# Reshaping a minibinder against very short patch repair endonuclease

The target was very short patch repair endonuclease, a bacterial DNA repair enzyme, and the starting design was a helical minibinder of 63 residues.

Target sequence: MTDTLNKVRRSKNMAAVKSHNTKPELIIRSALYSAGYRYRLHVKKLPGKPDIVLTRYQSVIFINGCFWHGHSCHLFRWPKTRQEYWKKKIGRNIYNDRKNTELLKSNWRIGIIWECALRGKSQIPLKNILTQIDDWLISDLPATEIQGQEVTNK

Starting design: PPAAAVRSLKRILKFSDADAAQFRRAAERGGSGEGYEELLRKLKTPEDYRVIDRIYRKYFLRQ

The predicted pose of the binder on its target:
């Protein structure tokens, strides 16, 4: 391969993400942009309004809050109050997630990145998340799901 | 596998079957020259070059 193909874009500056409250989607968007990806946000009314649309790769990415989407991880706990409200609300979100996935599958490859991968004791290095995204985007796999590492309780 | 690389080239870079086969042959020979320079001339943007490099590294080069 030539020098042009060996040129590797220098990856990001994780130090630039020092805020404790930086939104997970901003972390991923910034990292992808720095890696040389170009994407669109909310360009079309796609089912579920994916957080990131990579049209060139026929791919969309959802960045899901673990509580809001009922993820089976340590970040999800049922609220102590208004239990019927929350059961209905989160149940509806899970149903909508499945419906939107079915609507998208005919035309789009679907990636999901869970909040637990990006923060807390289950987080994994951002470089590893980007590597998994990059490998998936150039693969022929129709979907990927990136979540936090297993947390061992003592 | 090389067939997955062909599918990705066609999906992402809109390569024809002929161009994807040409890339595959060049990549399997370690990028040994002739037709692959013609193929690289068909790339238009920096992202095109990055995609080619990533596909080559994923499917034809082991590190």
């Amino acid at each position: 391969m030539t020098d042009t193909l060996n040129k590797v874009r220098r990856s990001k500056n994780m130090a630039a993400v020092k805020s404790h409250n930086t939104k997970p989607e901003l972390i991923i968007r910034s990292a992808l942009y720095s890696a040389g990806y170009r994407y669109r946000l909310h360009v079309k009314k796609l089912p579920g309004k994916p957080d990131i649309v990579l049209t060139r790769y026929q791919s969309v990415i959802f960045i899901n809050g673990c509580f809001w989407h009922g993820h089976s991880c340590h970040l999800f706990r049922w609220p102590k109050t208004r239990q019927e409200y929350w059961k209905k609300k989160i149940g509806r979100n899970i149903y909508n997630d499945r419906k939107n996935t079915e609507l998208l599958k005919s035309n789009w490859r679907i990636g999901i990145i869970w909040e637990c991968a990006l923060r807390g004791k289950s987080q994994i290095p951002l470089k590893n998340i980007l590597t998994q995204i990059d490998d998936w985007l150039i693969s022929d796999l129709p979907a990927t799901e990136i979540q936090g590492q297993e947390v061992t309780n003592k | 596998p090389p067939a997955a690389a062909v599918r990705s080239l066609k999906r992402i870079l809109k390569f024809s079957d002929a161009d994807a086969a040409q890339f595959r042959r060049a990549a399997e020979r370690g990028g040994s020259g002739e037709g692959y320079e013609e193929l690289l001339r068909k790339l238009k943007t920096p992202e095109d070059y990055r995609v080619i490099d990533r596909i080559y590294r994923k499917y034809f080069l082991r590190q």

The binder met the target with helices 1 and 4. On helix 1, R7 formed a salt bridge with target D140, and S8 hydrogen-bonded to the backbone of target I138 and S139. Binder R11 bonded to the backbone of target Y57, L137 and S139, close to the like-charged target R109, while I12 rested against target R56, Y57 and I138.

On helix 4, E47 and D48 paired with target R56, and V51 lay against target Y57. Binder R54 formed a salt bridge with target D134 and, like K58, leaned on target I138.

Every structure here, and every gain, loss or tie, is a computed estimate rather than a measurement.

## 1. E37I

E37I underperformed the starting design in silico. Neither glutamate nor isoleucine at this helix 3 position held a steady contact with the target, so the contacts did not explain the loss.

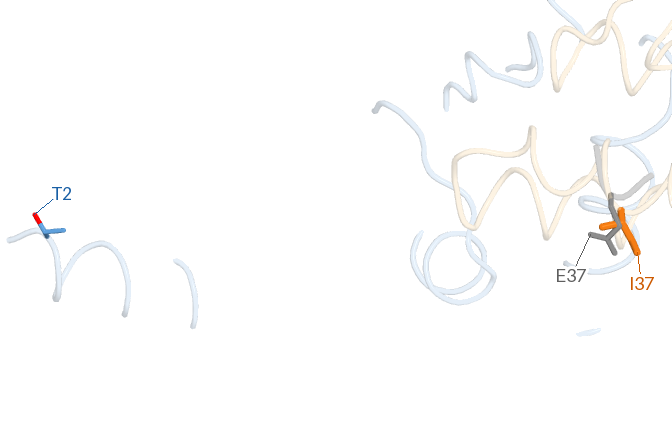
E37I near target T2, with the old side chain in gray, the new one in orange and the target in blue. Each close-up shows one of several predicted models, with close polar atoms joined by dashes; some don't hold up in repeat predictions, and the text doesn't count them.

## 2. Y49L

The Y49L variant performed on a par with the starting design. This helix 4 position made no lasting target contact with either side chain, suggesting that the interface had little need of the aromatic ring. Tyrosine stayed.

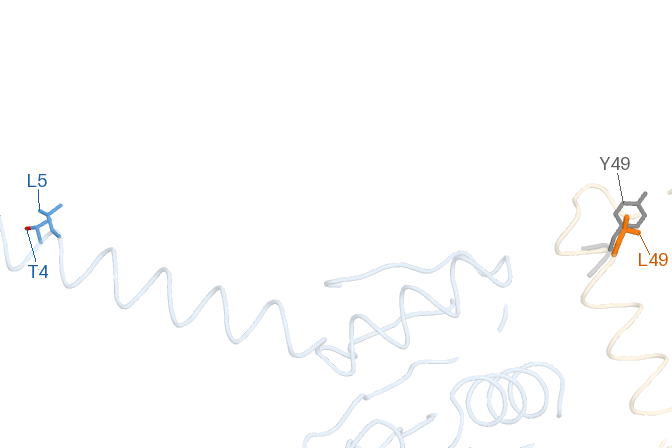
Y49L, shown with target T4 and L5.

## 3. R50K

With R50K, the binder underperformed in silico. Arginine, on helix 4, had only grazed target A35 and G36, whereas lysine hydrogen-bonded to the A35 backbone. The added bond left the loss unexplained, a reminder that a new contact need not improve a design.

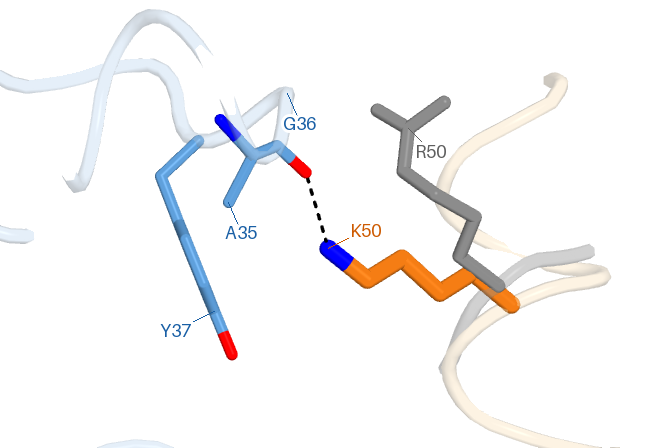
R50K beside target A35, G36 and Y37.

## 4. R7K

R7K made no appreciable difference. The arginine's salt bridge to target D140 gave way to a glancing lysine contact, so that particular bridge was probably dispensable. Arginine was nevertheless retained.

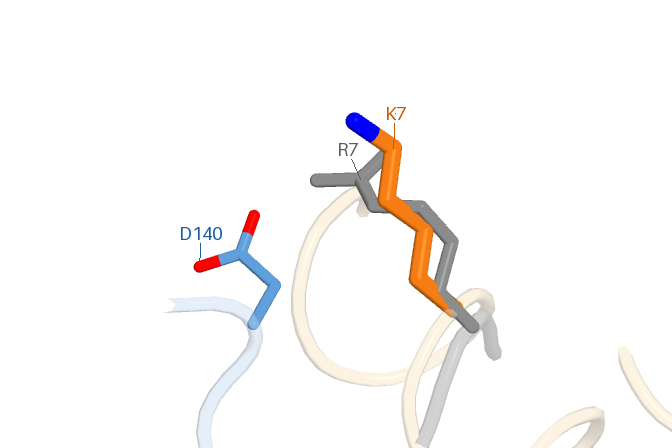
R7K opposite target D140.

## 5. D53E

The replacement D53E left computed performance about level and was not adopted. It lengthened a helix 4 side chain without changing its charge, and neither acid steadily engaged the target.

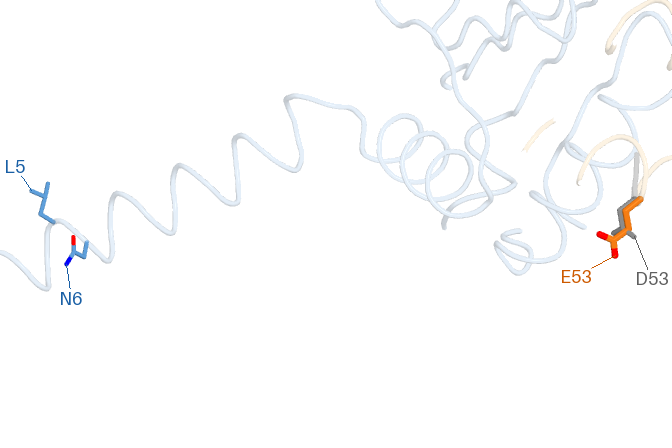
D53E, with target L5 and N6.

## 6. S8Q

S8Q roughly tied with the starting design. Serine's bonds to the backbone of target I138 and S139 were exchanged for glutamine packing on those residues and bonding to target D140. Binder Y59 also gained a bond to the I138 backbone. The gains and losses may have canceled, and serine stayed.

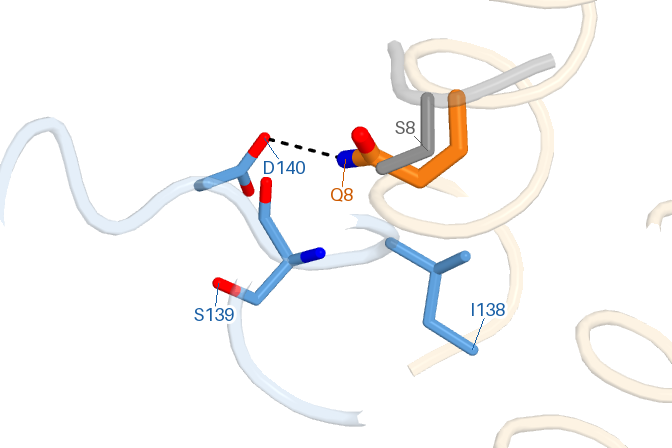
S8Q alongside target I138, S139 and D140.

## 7. A4V

A4V outperformed the starting design in silico and became the best design so far. Alanine, early in helix 1, had scarcely reached target D140, but the larger, branched valine sat against both S139 and D140.

Elsewhere, binder K58 gained a salt bridge to target D135, and Y59 packed on target I138 and bonded to its backbone. Binder R11 lost its bond to the backbone of target Y57. Filling space beside the target loop plausibly helped both helices settle.

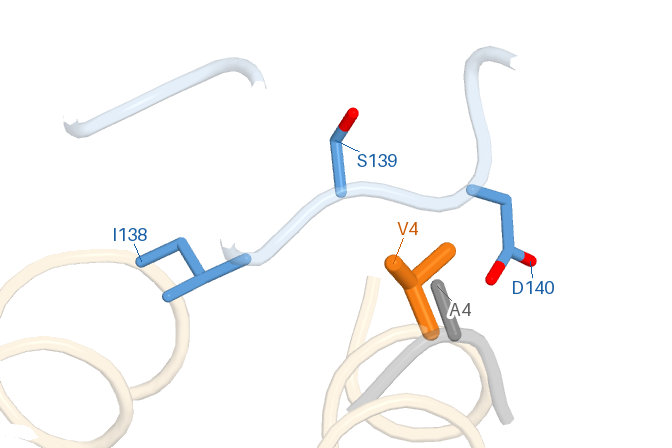
A4V next to target I138, S139 and D140.

## 8. L13H and R50K

Together, L13H and R50K underperformed the best design so far by a wide margin. Binder L13 had brushed target R56, and R50 had by now settled against target G36, bonding to its backbone. The variant could not be placed reliably on the target, so its contacts were unknown. R50K had already hurt alone, but the share due to each replacement remained unclear.

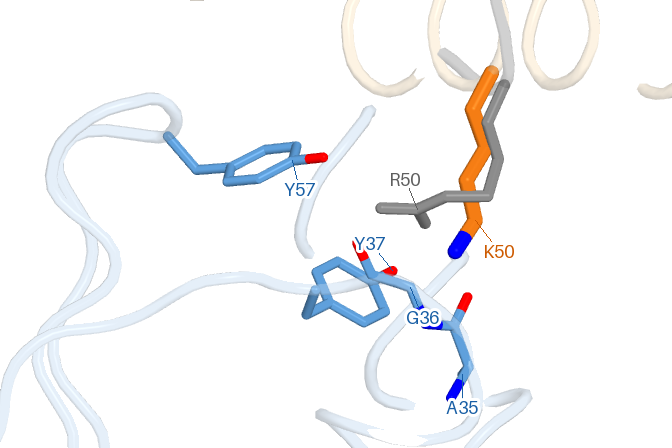
R50K with target A35, G36, Y37 and Y57, the variant laid onto the earlier design's pose.

## 9. R54M

The R54M variant outperformed the best design so far in silico and took its place. Arginine had bonded to target Y57, paired with target D134 and lain against target I138. Methionine gave up the polar interactions and packed on D134 and I138. A flexible, nonpolar side chain may have covered the isoleucine without the cost of pulling a charge away from water.

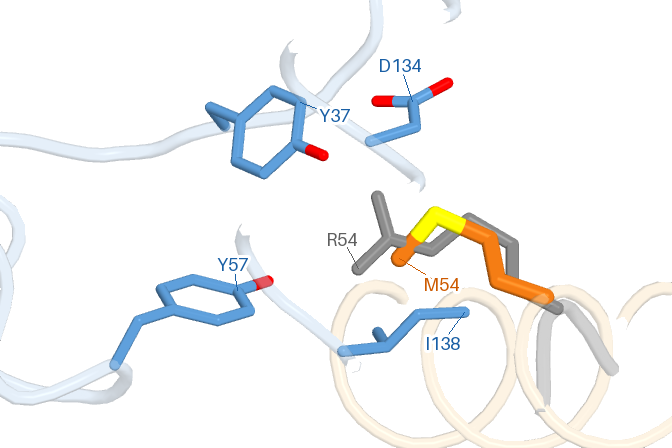
R54M among target Y37, Y57, D134 and I138.

## 10. M54E

M54E underperformed severely, and methionine stayed. Where the binder had packed on target D134 and I138, no trustworthy pose emerged. A likely reason was that glutamate brought negative charge toward target D134 and D135 while offering I138 a poorer nonpolar partner.

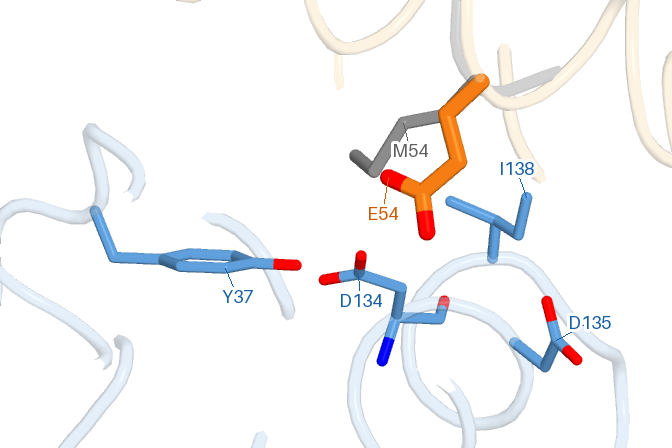
M54E with target Y37, D134, D135 and I138, the variant laid onto the earlier design's pose.

## 11. R11Y

Making R11Y caused the design to underperform sharply in silico. Arginine had bonded to the backbone of target Y57, L137 and S139, whereas tyrosine only packed on and bonded to target Q58. Binder S8 also stopped packing on target I138.

An arginine can donate hydrogen bonds in several directions, which a tyrosine hydroxyl cannot match. That ability apparently mattered more than relieving the like-charge encounter with target R109.

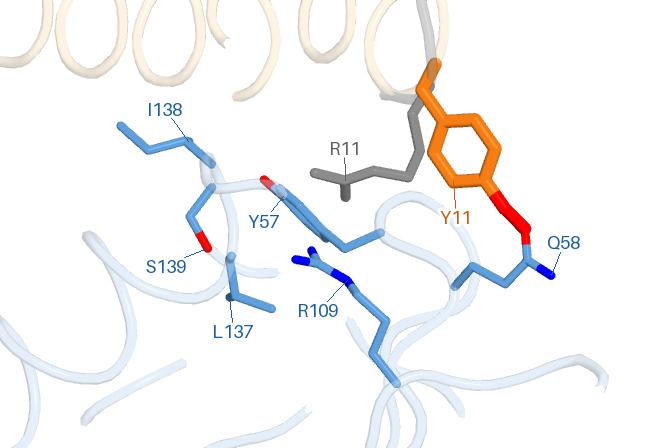
R11Y amid target Y57, Q58, R109, L137, I138 and S139.

## 12. S8I

S8I underperformed the best design so far. Isoleucine packed on target I138 and S139 but could not keep serine's bond to the I138 backbone. Binder V4 also lost its packing on target S139, R11 its bond to the target L137 backbone, and K58 its bridge to target D135. Since the flexible glutamine had been tolerated earlier, rigid bulk close to the helix may have been the problem.

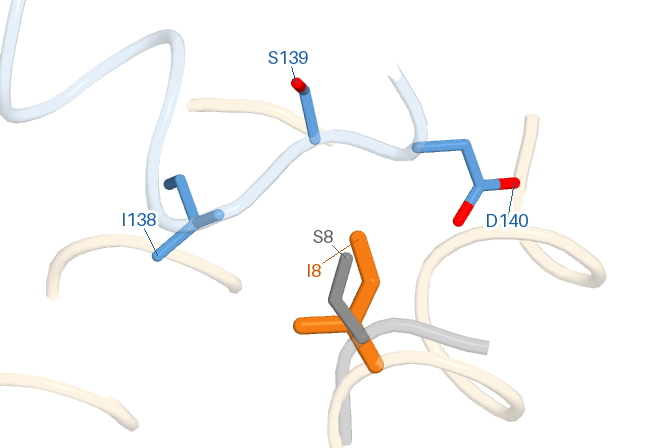
S8I facing target I138, S139 and D140.

## 13. L9A

With L9A, the variant outperformed the best design so far in silico and was carried forward. Neither side chain at this helix 1 position steadily touched the target, and binder R50 actually lost a bond to target Y37. The contacts offered no explanation, although a change in the binder's own packing was possible.

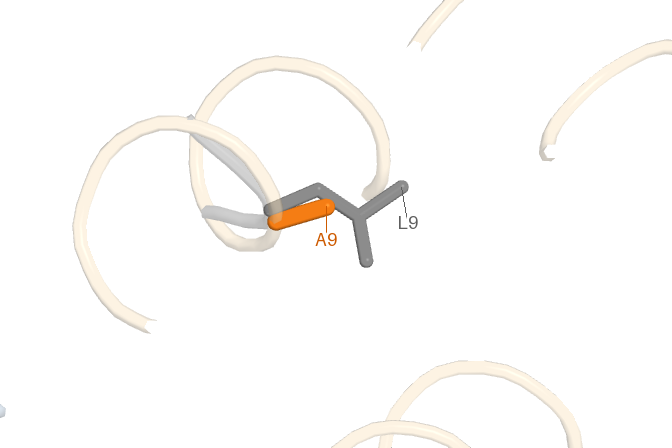
L9A, with no target residue close enough to be drawn.

## 14. R11Y and K58R

The pair R11Y and K58R underperformed heavily. Tyrosine again traded the bonds to the backbone of target Y57, L137 and S139 for contact with target Q58. Arginine at binder position 58 preserved lysine's salt bridge to target D135 and its packing on I138, though no longer packing on D135. R11Y was the likelier cause, having produced a large loss alone, while the effect of K58R remained unknown.

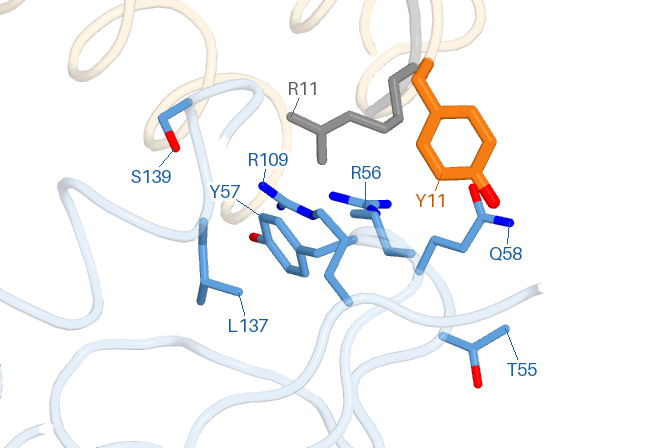
R11Y in this variant, with target residues including Y57, Q58, R109, L137 and S139.

## 15. S8A and Y49R

Combining S8A and Y49R outperformed the best design so far in silico, and both were kept. Alanine still packed on target I138, without serine's bond to its backbone, and R49, like the tyrosine before it, made no steady target contact. Binder R11 lost its bond to the target Y57 backbone and its packing on target R109.

Alanine is compact and favors helices, while arginine could have suited an exposed position. Neither replacement was tried alone, so the gain belonged to the pair.

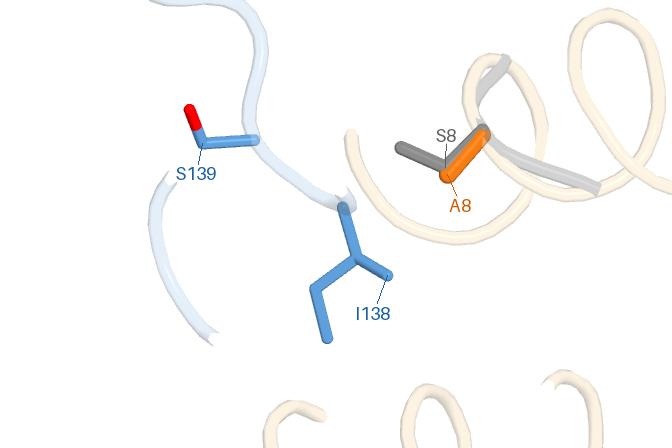
S8A against target I138 and S139.

## 16. I12F and L13N

The variant with I12F and L13N underperformed by a large margin. Phenylalanine kept isoleucine's packing on target Y57 and I138, but met target R56 through a backbone hydrogen bond instead of packing. Asparagine bonded to R56, which leucine had only skimmed, and binder M54 gained contact with target Y37.

However, binder V4 came away from target S139 and D140, and A8 from I138. The bulky ring may have displaced helix 1, or losing L13 may have unsettled it. The two could not be separated.

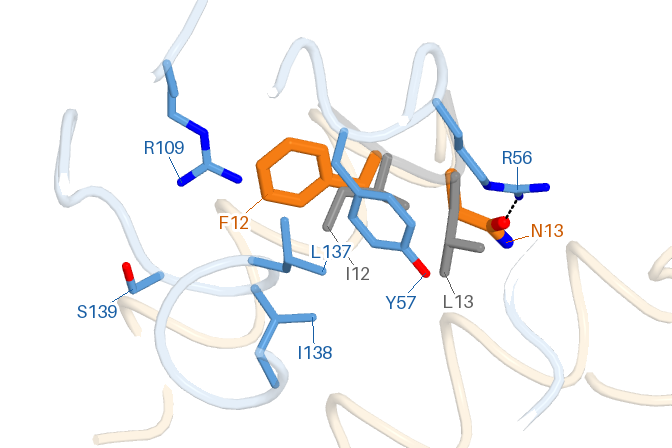
I12F and L13N, with target residues including R56, Y57 and I138.

## 17. Y59L

On its own, Y59L underperformed in silico. Leucine, on helix 4, still packed on target I138 but lacked a hydroxyl to bond to its backbone. Binder K58 lost packing on target D135, while R11 regained it on target R109. Tyrosine's combination of a nonpolar ring and a polar tip seemed the better match.

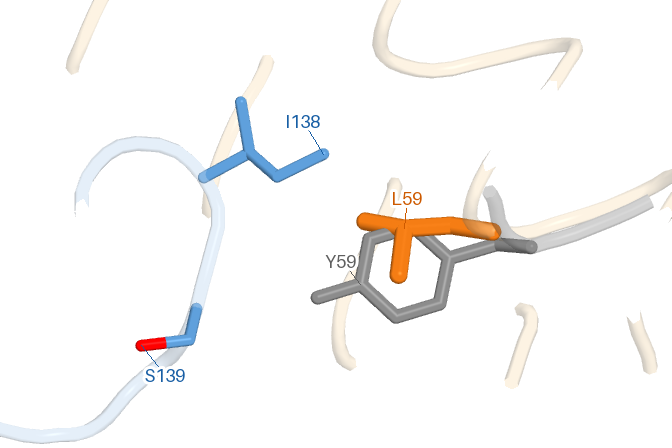
Y59L beside target I138 and S139.

## 18. R7H and E47M

R7H with E47M came out about even with the best design so far, and neither was kept. Histidine replaced the salt bridge to target D140 with a hydrogen bond and packing. Methionine abandoned glutamate's bridge to target R56 and bond to Y57, lying on target G36 and Y37 instead.

Binder I12 gained a backbone bond to target R56, and R50 lost its contacts with target A35 and Y37. The original salt bridges appeared replaceable, although opposing effects could have been hidden in the tie.

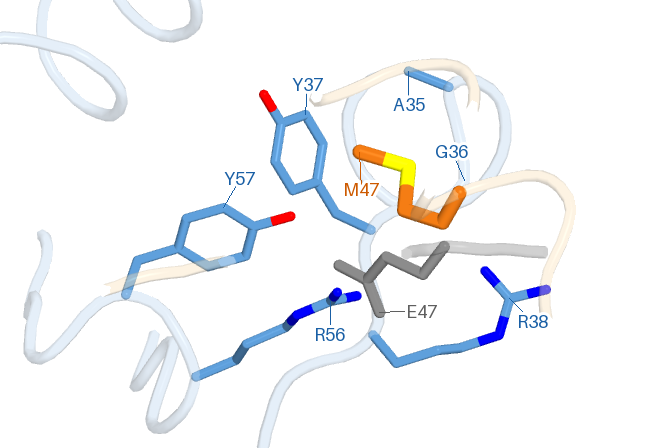
E47M near target A35, G36, Y37, R38, R56 and Y57.

## 19. M54R

The reversion M54R underperformed the best design so far in silico. Methionine had packed on target D134 and I138, whereas arginine kept the I138 contact and formed a salt bridge to target D135. Binder R50 lost its packing on target A35. Once again, a salt bridge seemed worth less here than uncharged packing.

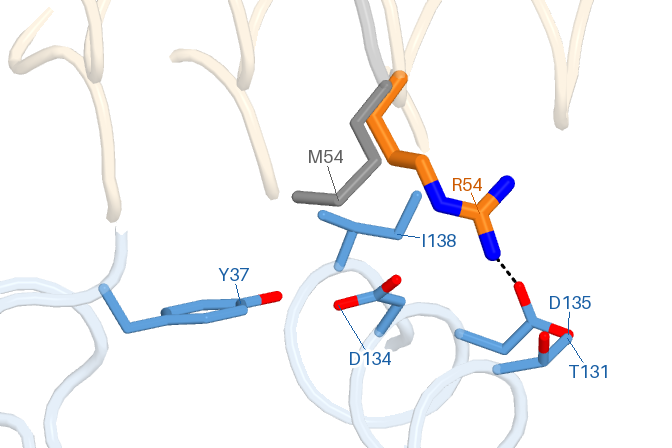
M54R with target Y37, T131, D134, D135 and I138.

## The best design overall

The best design was variant 15, carrying A4V, S8A, L9A, Y49R and R54M. It far outperformed the starting design in silico, and its interface was predicted with confidence.

Final design: PPAVAVRAAKRILKFSDADAAQFRRAAERGGSGEGYEELLRKLKTPEDRRVIDMIYRKYFLRQ

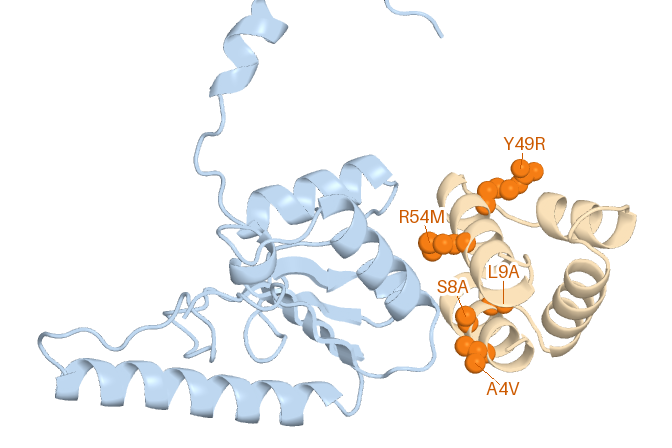
The final complex, with the target in pale blue, the binder in pale orange and the side chains that differ from the start as orange spheres.

## What this target wants from a binder

The predictions favored close nonpolar packing around target I138, supplied by binder A8, I12, M54, I55, K58 and Y59. Binder I12 and V51 covered target Y57, and valine at position 4 extended the contact to target S139 and D140. Methionine was preferred to either charge at position 54. Alanine did well at position 9 for reasons the contacts did not reveal, and at position 8 in combination with R49.

Among polar interactions, the predictions favored side chains that reached the target backbone: R11 to L137 and S139, and Y59 to I138. Arginine was also preferred to lysine at binder position 50, beside target A35. Salt bridges joined binder R7 to target D140, E47 and D48 to target R56, and K58 to target D135. Those from R7 and E47 appeared negotiable, while the others were never removed by a direct replacement.

The clearest choices to avoid, by these predictions, were tyrosine at binder position 11 and glutamate at 54, followed by isoleucine at 8 or 37 and leucine at 59. Both variants that replaced binder L13 also fared very poorly, though each carried a second change.